# Tuning an Antibody Fv for a Mixed Acidic and Nonpolar Surface

The target was a putative copper/potassium-transporting ATPase from Cytophagales, possibly a single domain of it. The site posed a chemical problem: acids (Glu17, Glu18, Asp31, Asp50) and polar residues (Gln21, Gln34, Gln47) lay among nonpolar ones (Met1, Phe24, Ala25, Phe33). A binder had to answer charge and polarity without giving up nonpolar contact.

Target sequence: MKTHTFEHTNIKCAACEEKIQGAFAQEARIDSFQVDLQHADRPLTVQTGDNMTTEEVSNLIYKAGYEAKPAKKGLFKKLFNK

The binder was an antibody Fv. H: and L: mark its heavy and light chains; residues without a prefix belong to the target. Numbering runs sequentially along each chain.

Starting design: VH: EVQLQQSGAELVKPGASVKLSCTASGFTFYTLYQHWVKQRPEQGLEWIGRINLVSGATKYDPKFQGKATITADTSSNTAYLQLSSLTSEDTAVYYCARLYNGFYWGQGTTLTVSS VL: DIVLTQSQKFMSTSVGDRVSVTCKASQNVGSSVAWYQQKPGQSPKALIYSASNRASGVPDRFTGSGSGTDFTLTISNVQSEDLAEYFCQQGYDIPYTFGGGTKLEIK

This is the structural model for those sequences.
Amino acid sequence: MKTHTFEHTNIKCAACEEKIQGAFAQEARIDSFQVDLQHADRPLTVQTGDNMTTEEVSNLIYKAGYEAKPAKKGLFKKLFNK
Amino acid sequence: EVQLQQSGAELVKPGASVKLSCTASGFTFYTLYQHWVKQRPEQGLEWIGRINLVSGATKYDPKFQGKATITADTSSNTAYLQLSSLTSEDTAVYYCARLYNGFYWGQGTTLTVSS
Amino acid sequence: DIVLTQSQKFMSTSVGDRVSVTCKASQNVGSSVAWYQQKPGQSPKALIYSASNRASGVPDRFTGSGSGTDFTLTISNVQSEDLAEYFCQQGYDIPYTFGGGTKLEIK
């Protein structure tokens, strides 16, 4: 299981979360998600199988009509992307 | 408060079928699948399968193919496990579960298959 | 199927001790291991997910470690309420599988 964290989203309401759920349900590798609607930045956590990338998760969010900025891993992310 | 409330204990005869239920409430996170797990003292915990709560698509451990049927009614937040052609090997505790930072488990339903 | 082996079926310890429960996978499962506590007469409760992350509300004295094939649940400063059976579970590939369990007794 792999956790993807998005520190900032424009997911603002329960109806928005239901649209995300609909998009995520088409992807067998997504197990669960949560948006903190009480936080101003609307952070999102997504849990998936190990073979799903954060970019793939982000693309599904965009297809649902929303935006999400991944949490930064900084230098280590660059080192492992080679 | 997260809850998975399962149906009560069942005592059934061999050859019959049974349908167990699991109703979800209090979740602040979204889970895409409802899982079922069998527990017996000597054989431990065995994953039976899962159902996608939006599409209805199912996946089973091959050992339970033909034995188990998982369904869901999203309007009532309830998932079901039907077990057919019951034998003594089906005597167990059955848990429903949802996956978010590990499994959240229902309280379990005891099934006893006895003549 | 991925086999998870917990080599110790029973362990006995005392309040205040440190104990480690081990789990070995038959193949590389990355960090996709969770640990569950099952107290007598209760359903399992998640302690650790993704090898090392504590589930919500789990005391700091429970720690998980390992990757690949070898995983460990460590309980520091054991308390009397830790009397339970402990199971590892792999979430790497379906069918998901569980270890055989380790029963912890408190003297």

In the starting model, heavy-chain loops covered most of the site, while the light chain reached Met1 and Asp50. Structures and outcomes alike were computed, never measured. Each step tested mutations on the working design, the best found so far.

## 1. H:Tyr33 and L:Ser50

Glutamate in place of H:Tyr33 was combined with aspartate in place of L:Ser50. The pair was predicted to destabilize the complex severely, so the working design stayed unchanged. The H:Tyr33 side chain had hydrogen-bonded to the backbone of Ala28, in the first heavy-chain loop's footprint; L:Ser50 had only grazed Met1. The mutant's placement was too uncertain to read new contacts. Added negative charge near an acidic surface may have contributed.

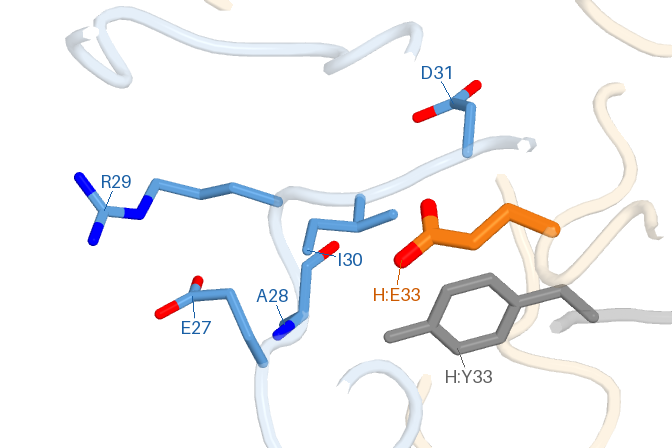
Glutamate (orange) in place of H:Tyr33 (gray), near target Ala28 and Asp31 (blue). Throughout, dashed lines are the polar contacts of just the one model drawn; the description keeps to bonds found in a majority of the models.

## 2. H:Phe29 and H:Val54

Serine replaced H:Phe29, and phenylalanine replaced H:Val54. Predicted affinity fell sharply, and neither mutation was kept. H:Phe29, in the first loop, had lain against Gln34; H:Val54, in the second, had nestled against Gln21 and Ala25. The model gave no trustworthy new arrangement. Serine offers far less nonpolar surface and phenylalanine is much bulkier than valine, so either change may have hurt.

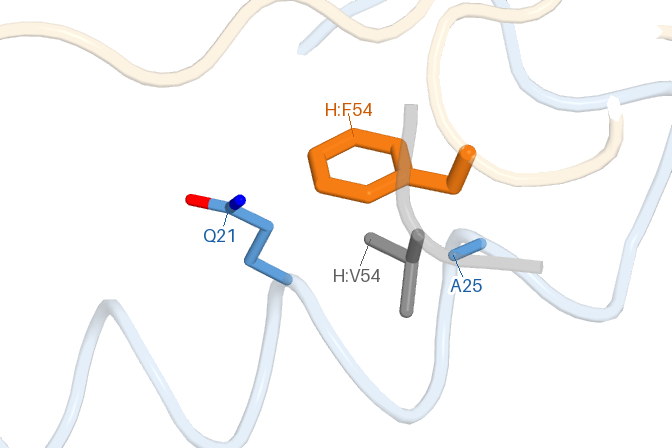
Phenylalanine in place of H:Val54, with target Gln21 and Ala25.

## 3. L:Gly91 and L:Tyr92

Valine took the place of L:Gly91 and serine that of L:Tyr92, both in the third light-chain loop. Computed binding went up by a large margin, and both mutations entered the working design. L:Gly91 had made slight contact with Met1, whereas L:Val91 rested firmly against it. L:Tyr92 had stacked on Asp50; L:Ser92 hydrogen-bonded to it instead. A nonpolar partner for Met1 and a small polar one for Asp50 plausibly both helped, but their shares could not be separated.

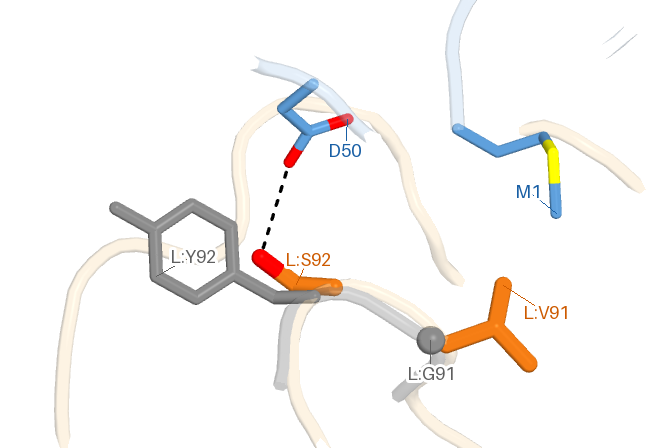
Serine in place of L:Tyr92 and valine in place of L:Gly91, with target Met1 and Asp50.

## 4. H:Thr31 and H:Asn101

Valine in place of H:Thr31 came with glutamate in place of H:Asn101. The pair was predicted to impair binding, and the working design stood. H:Asn101, in the third heavy-chain loop, had held Gln47 through both backbone and side-chain hydrogen bonds; H:Glu101 left only faint contact with Met1 and Gln47. H:Val31 gained a backbone hydrogen bond to Gln21, but H:Tyr30 lost one to Glu17. Losing the hold on Gln47 was a likely cost, though not an isolated one.

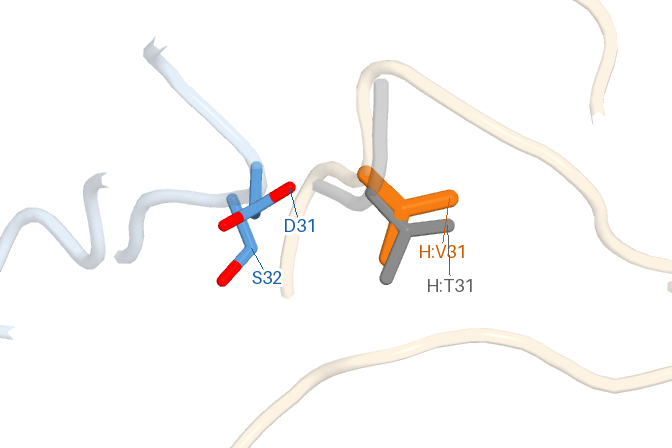
Valine in place of H:Thr31, with target Asp31 and Ser32.

## 5. H:Tyr30 and L:Ala55

Arginine replaced H:Tyr30, and histidine replaced L:Ala55. Predicted affinity rose, and both mutations were carried forward. H:Tyr30 had covered Glu17, Gln21 and Phe33 and hydrogen-bonded to Glu17. H:Arg30 kept that coverage and its backbone pairing with Phe33, and added a salt bridge to Glu17 and a hydrogen bond to Gln21. Opposite charge probably favored it. Position L:55 had no steady target contact before or after, so its role stayed unclear. Asp50 lost its hydrogen bonds from L:Ser32 and L:Ser92 in this model.

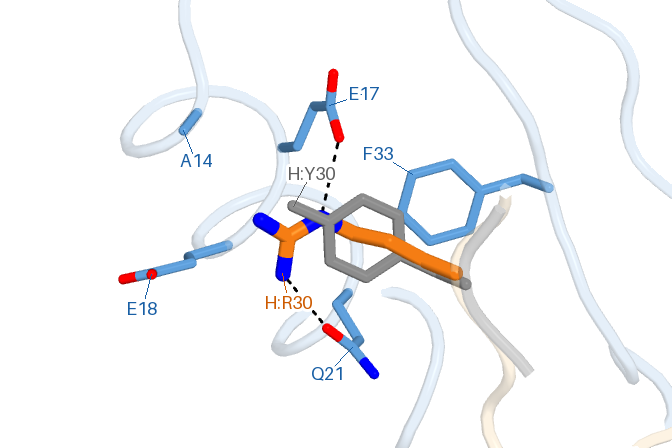
Arginine in place of H:Tyr30, with target Glu17, Gln21 and Phe33.

## 6. H:Tyr100 and L:Val91

Phenylalanine in place of H:Tyr100 was joined by aspartate in place of L:Val91. The combination was predicted to improve binding and became the new working design. H:Phe100 gave up the tyrosine's hydrogen bond to Gln34 and its contact with Ser32, but lay against Gln34, Thr45 and Gln47. L:Asp91 still touched Met1 and now hydrogen-bonded to its backbone, through both its own backbone and its side chain. The acid's ability to hydrogen-bond, which valine's side chain lacks, may have helped. The hydrogen bonds from L:Ser32 and L:Ser92 to Asp50 also returned.

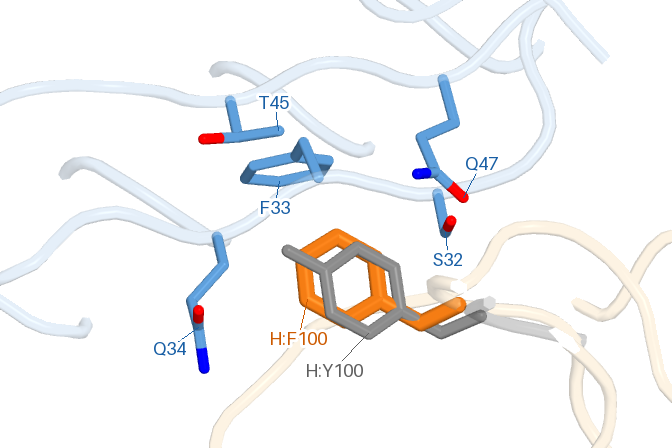
Phenylalanine in place of H:Tyr100, with target Gln34, Thr45 and Gln47.

## 7. H:Arg30 and H:Tyr33

Lysine was placed at both H:Arg30 and H:Tyr33. Computed binding went down, and the working design was retained. H:Lys30 kept its backbone pairing and contact with Phe33 but lost the salt bridge to Glu17 and the hydrogen bond to Gln21. H:Lys33 preserved the hydrogen bond to the Ala28 backbone and gained a salt bridge to Asp31. That new charge pair evidently did not offset the combined losses, which may include tyrosine's aromatic surface.

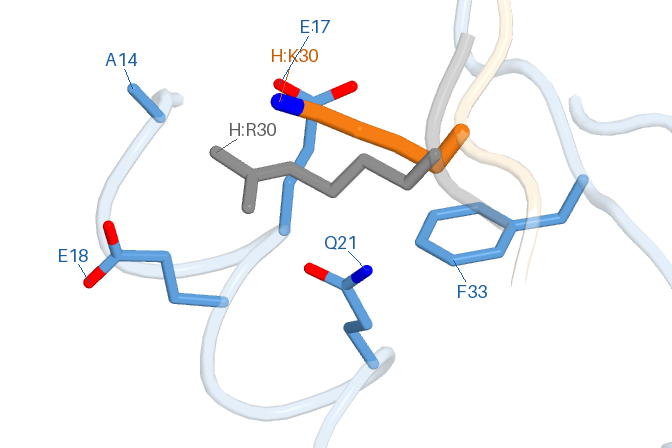
Lysine in place of H:Arg30, with target Glu17, Gln21 and Phe33.

## 8. H:Leu32 and L:Ser50

Tyrosine replaced H:Leu32, and lysine replaced L:Ser50. Together they were predicted to be very harmful, and neither was adopted. H:Leu32 had filled a patch formed by Gln21, Phe24, Ala25, Asp31 and Phe33. H:Tyr32 held most of it and even added a hydrogen bond to the Gln21 backbone, while L:Lys50 only brushed Met1 and Thr3. These contacts do not explain so large a drop; the greater size and polarity of tyrosine are possible factors.

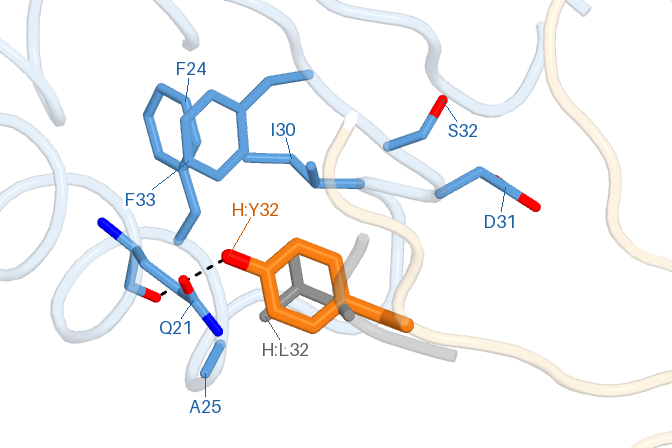
Tyrosine in place of H:Leu32, with target Gln21, Phe24, Ala25 and Phe33.

## 9. H:Phe29 and H:Tyr33

Leucine in place of H:Phe29 accompanied asparagine in place of H:Tyr33. The model predicted a large loss of affinity, leaving the working design as it was. H:Leu29 no longer covered Gln34 and merely skimmed Phe33. H:Asn33 hydrogen-bonded to Asp31 but lost the link to the Ala28 backbone. Nearby, H:Thr31 dropped its hydrogen bonds to Gln21 and Asp31. Both mutations removed aromatic surface, a plausible shared cost.

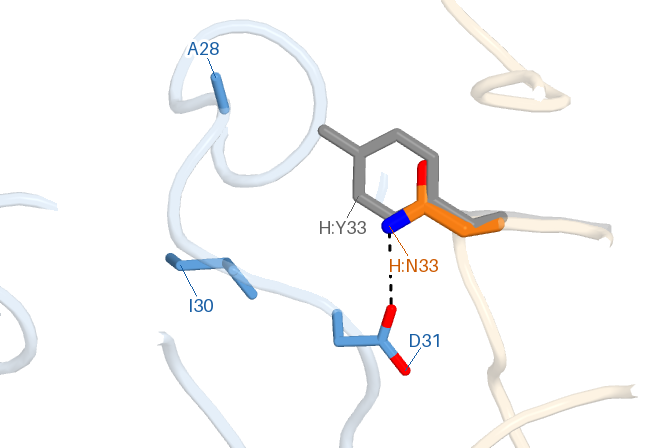
Asparagine in place of H:Tyr33, with target Ala28 and Asp31.

## 10. H:Arg50 and H:Phe100

Threonine was substituted for H:Arg50 and leucine for H:Phe100. This pair was predicted to destabilize the complex strongly, and it was set aside. H:Arg50 had only light contact with Ala28 and Asp31, and H:Thr50 had none that lasted. H:Leu100 lost its grip on Gln34 and Thr45, leaving weak touches on Ser32 and Gln47. The smaller, non-aromatic side chain may have covered this polar strand less well, but the loss of arginine's charge could also have mattered.

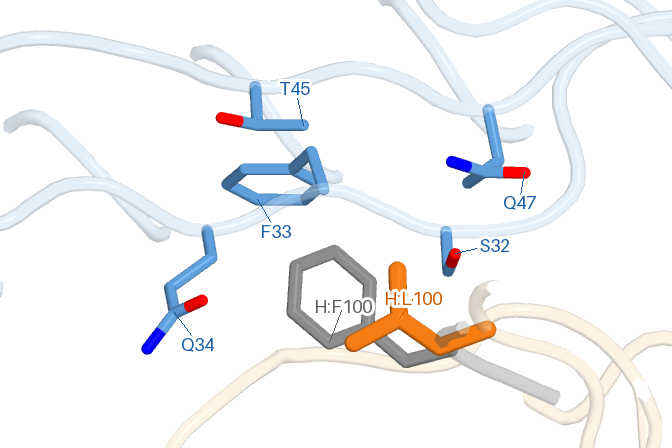
Leucine in place of H:Phe100, with target Gln34, Thr45 and Gln47.

## 11. H:Leu32 and H:Phe100

Isoleucine in place of H:Leu32 was tried with leucine in place of H:Phe100. Predicted affinity dropped steeply, so the working design remained in force. H:Ile32 retained contact with Gln21, Phe24, Ala25 and Asp31 and the backbone pairing with Asp31, exchanging Phe33 for Ile30. H:Leu100 again made only passing contact, here with Ser32, Gln34 and Gln47. The weakened contact at H:100 was the clearer change, though the result cannot be assigned to it alone.

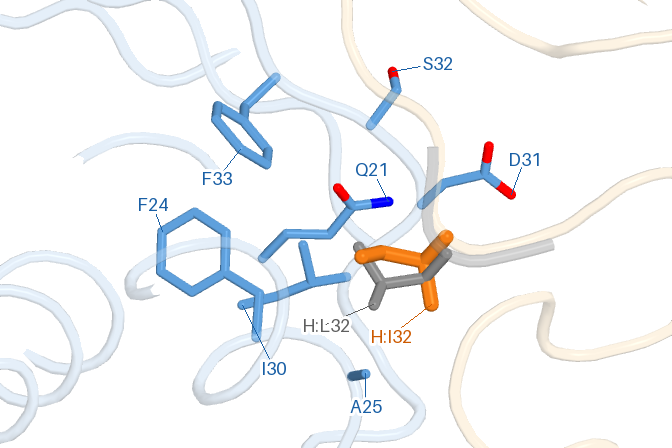
Isoleucine in place of H:Leu32, with target Phe24, Ala25, Ile30 and Phe33.

## 12. H:Phe100 and L:Ser32

Serine replaced H:Phe100, while leucine replaced L:Ser32. Computed binding went down greatly, and both were rejected. L:Ser32, in the first light-chain loop, had hydrogen-bonded to the Met1 backbone and to Asp50, which a leucine side chain cannot do. Serine also lacks the broad nonpolar face that phenylalanine had offered Gln34, Thr45 and Gln47. Both losses may have counted, but the new placement was too unsure to show which contacts survived.

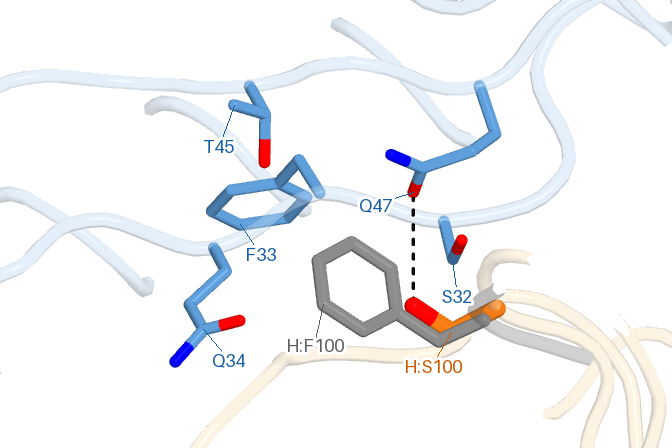
Serine in place of H:Phe100, with target Gln34, Thr45 and Gln47.

## 13. H:Thr31 and H:Asn101

Lysine in place of H:Thr31 was paired with leucine in place of H:Asn101. The mutations were predicted to be markedly harmful, and the working design did not change. H:Thr31 had bonded through its backbone to Gln21 and through its side chain to the Asp31 backbone. H:Asn101 had gripped Gln47 through backbone and side chain alike. Leucine's side chain cannot replace asparagine's hydrogen bond, a likely part of the loss. No dependable mutant arrangement emerged.

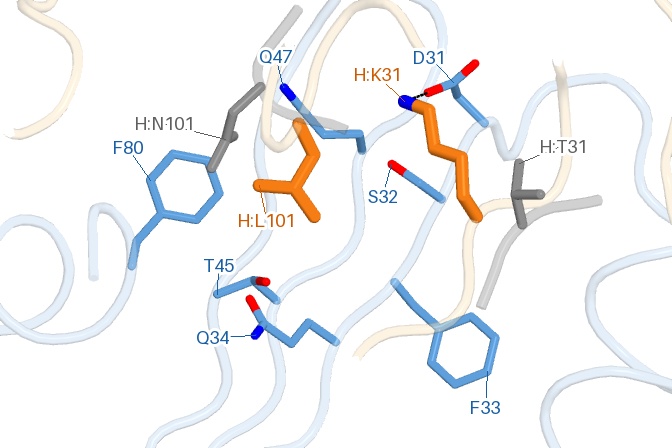
Leucine in place of H:Asn101 and lysine in place of H:Thr31, with target Asp31 and Gln47.

## 14. L:Ser50 and L:Tyr96

Tryptophan took the place of L:Ser50, and serine that of L:Tyr96. The two were predicted to impair binding badly, and neither was carried on. L:Trp50 gained a hydrogen bond to the Met1 backbone where serine had made little contact. L:Ser96 lost tyrosine's light touches on Met1 and Asp31. The contacts, one gained and two faint ones lost, do not account for the size of the fall.

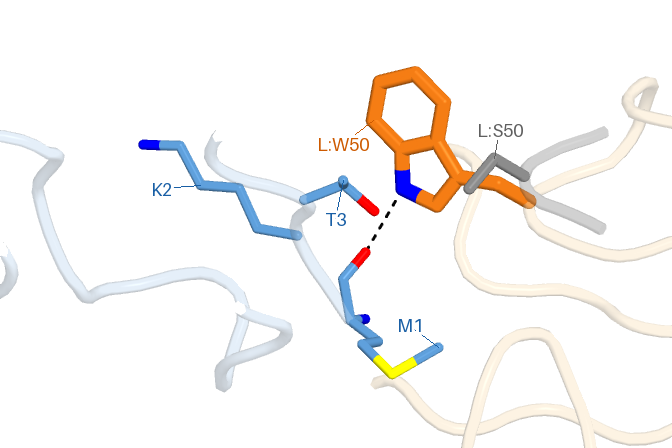
Tryptophan in place of L:Ser50, with target Met1, Lys2 and Thr3.

## 15. H:Tyr33 and H:Phe100

Phenylalanine replaced H:Tyr33, and methionine replaced H:Phe100. Predicted affinity fell, and the working design was kept. H:Phe33 still lay against Ala28 and Asp31 but could not make tyrosine's side-chain hydrogen bond to the Ala28 backbone. H:Met100 lost the contacts with Gln34 and Thr45, keeping slight ones with Ser32 and Gln47. The missing hydroxyl and the missing aromatic ring were both plausible costs.

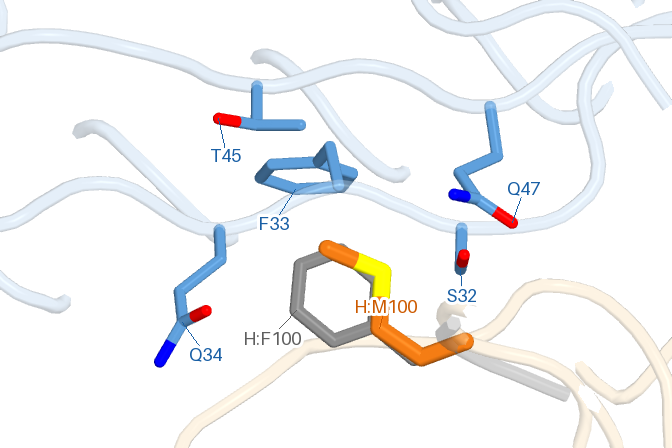
Methionine in place of H:Phe100, with target Gln34, Thr45 and Gln47.

## 16. H:Tyr33 and H:Phe100

Aspartate in place of H:Tyr33 came with tyrosine in place of H:Phe100. The model predicted severe destabilization, and the working design persisted. H:Asp33 set a negative charge close to Asp31, where repulsion was a probable penalty. H:Tyr100 regained a hydrogen bond to Gln34 and contact with Ser32 but lost Thr45. H:Thr28 and H:Thr31 also lost hydrogen bonds, so the damage reached beyond the mutated positions.

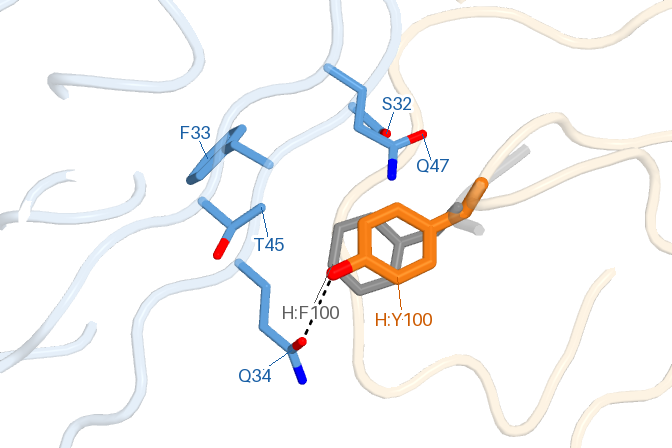
Tyrosine in place of H:Phe100, with target Ser32, Gln34, Thr45 and Gln47.

## 17. H:Leu32 and L:Ser92

Tyrosine was placed at H:Leu32 and alanine at L:Ser92. Binding was predicted to worsen, and neither mutation was accepted. H:Tyr32 again hydrogen-bonded to the Gln21 backbone and covered much of the same patch. L:Ala92 could not maintain serine's side-chain hydrogen bond to Asp50 and only lightly met that residue and Met1. The lost polar link was a likely contributor, alongside any cost of the tyrosine.

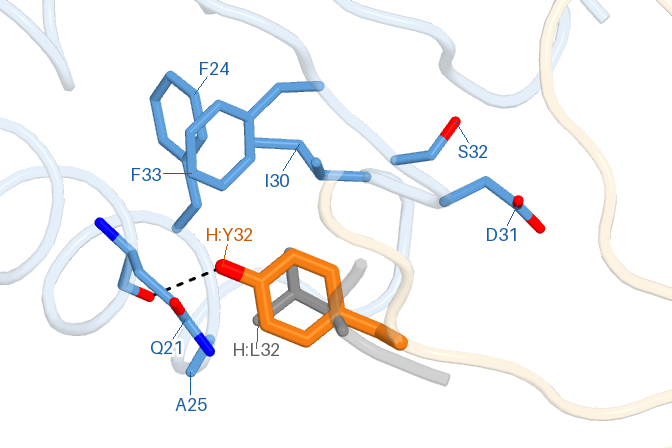
Tyrosine in place of H:Leu32, with target Gln21, Phe24, Ala25 and Phe33.

## The design that emerged

The best design was the one reached at step 6, carrying H:Arg30, H:Phe100, L:His55, L:Asp91 and L:Ser92. It was predicted to bind far more strongly than the starting design, and its modelled interface was confident.

Final design: VH: EVQLQQSGAELVKPGASVKLSCTASGFTFRTLYQHWVKQRPEQGLEWIGRINLVSGATKYDPKFQGKATITADTSSNTAYLQLSSLTSEDTAVYYCARLFNGFYWGQGTTLTVSS VL: DIVLTQSQKFMSTSVGDRVSVTCKASQNVGSSVAWYQQKPGQSPKALIYSASNRHSGVPDRFTGSGSGTDFTLTISNVQSEDLAEYFCQQDSDIPYTFGGGTKLEIK

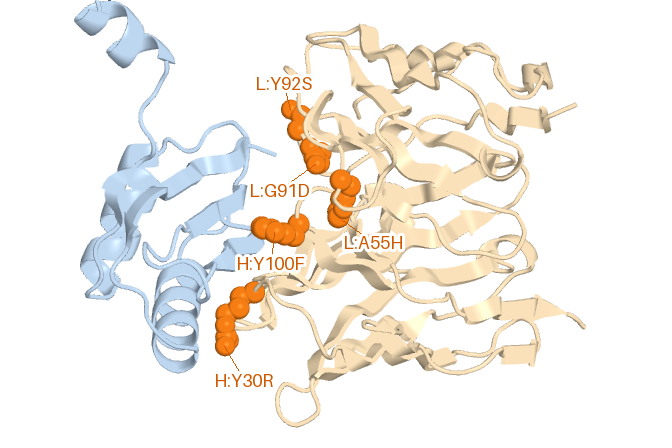
The whole final complex, with the target pale blue, the binder pale orange and the side chains that differ from the start shown as orange spheres.

## What this target wants from a binder

The predictions favored a heavy chain that combined charge, aromatic surface and a compact nonpolar contact. At H:30, arginine suited Glu17 and Gln21; lysine lost those contacts in a less favorable pair. At H:33, tyrosine offered both an aromatic face and a hydrogen bond to the Ala28 backbone. Every pair that replaced it fared worse, including two that brought in an acid near Asp31.

H:Leu32 was best left alone against the Phe24 and Ala25 patch: pairs containing isoleucine or tyrosine there lost ground. H:Phe29 and H:Phe100 appeared to want aromatic bulk. Leucine, methionine and serine at H:100 all appeared in losing pairs, and tyrosine's return there did too, though beside an unfavorable acid. H:Asn101 was worth keeping for its grip on Gln47.

On the light chain, small polar residues at L:32 and L:92 served Asp50, and aspartate at L:91 engaged the Met1 backbone. Substitutions at L:50 never appeared in a winning pair, but none was tested alone. Indeed, every step changed two positions, so these lessons are predicted preferences, and single mutations would be needed to separate them.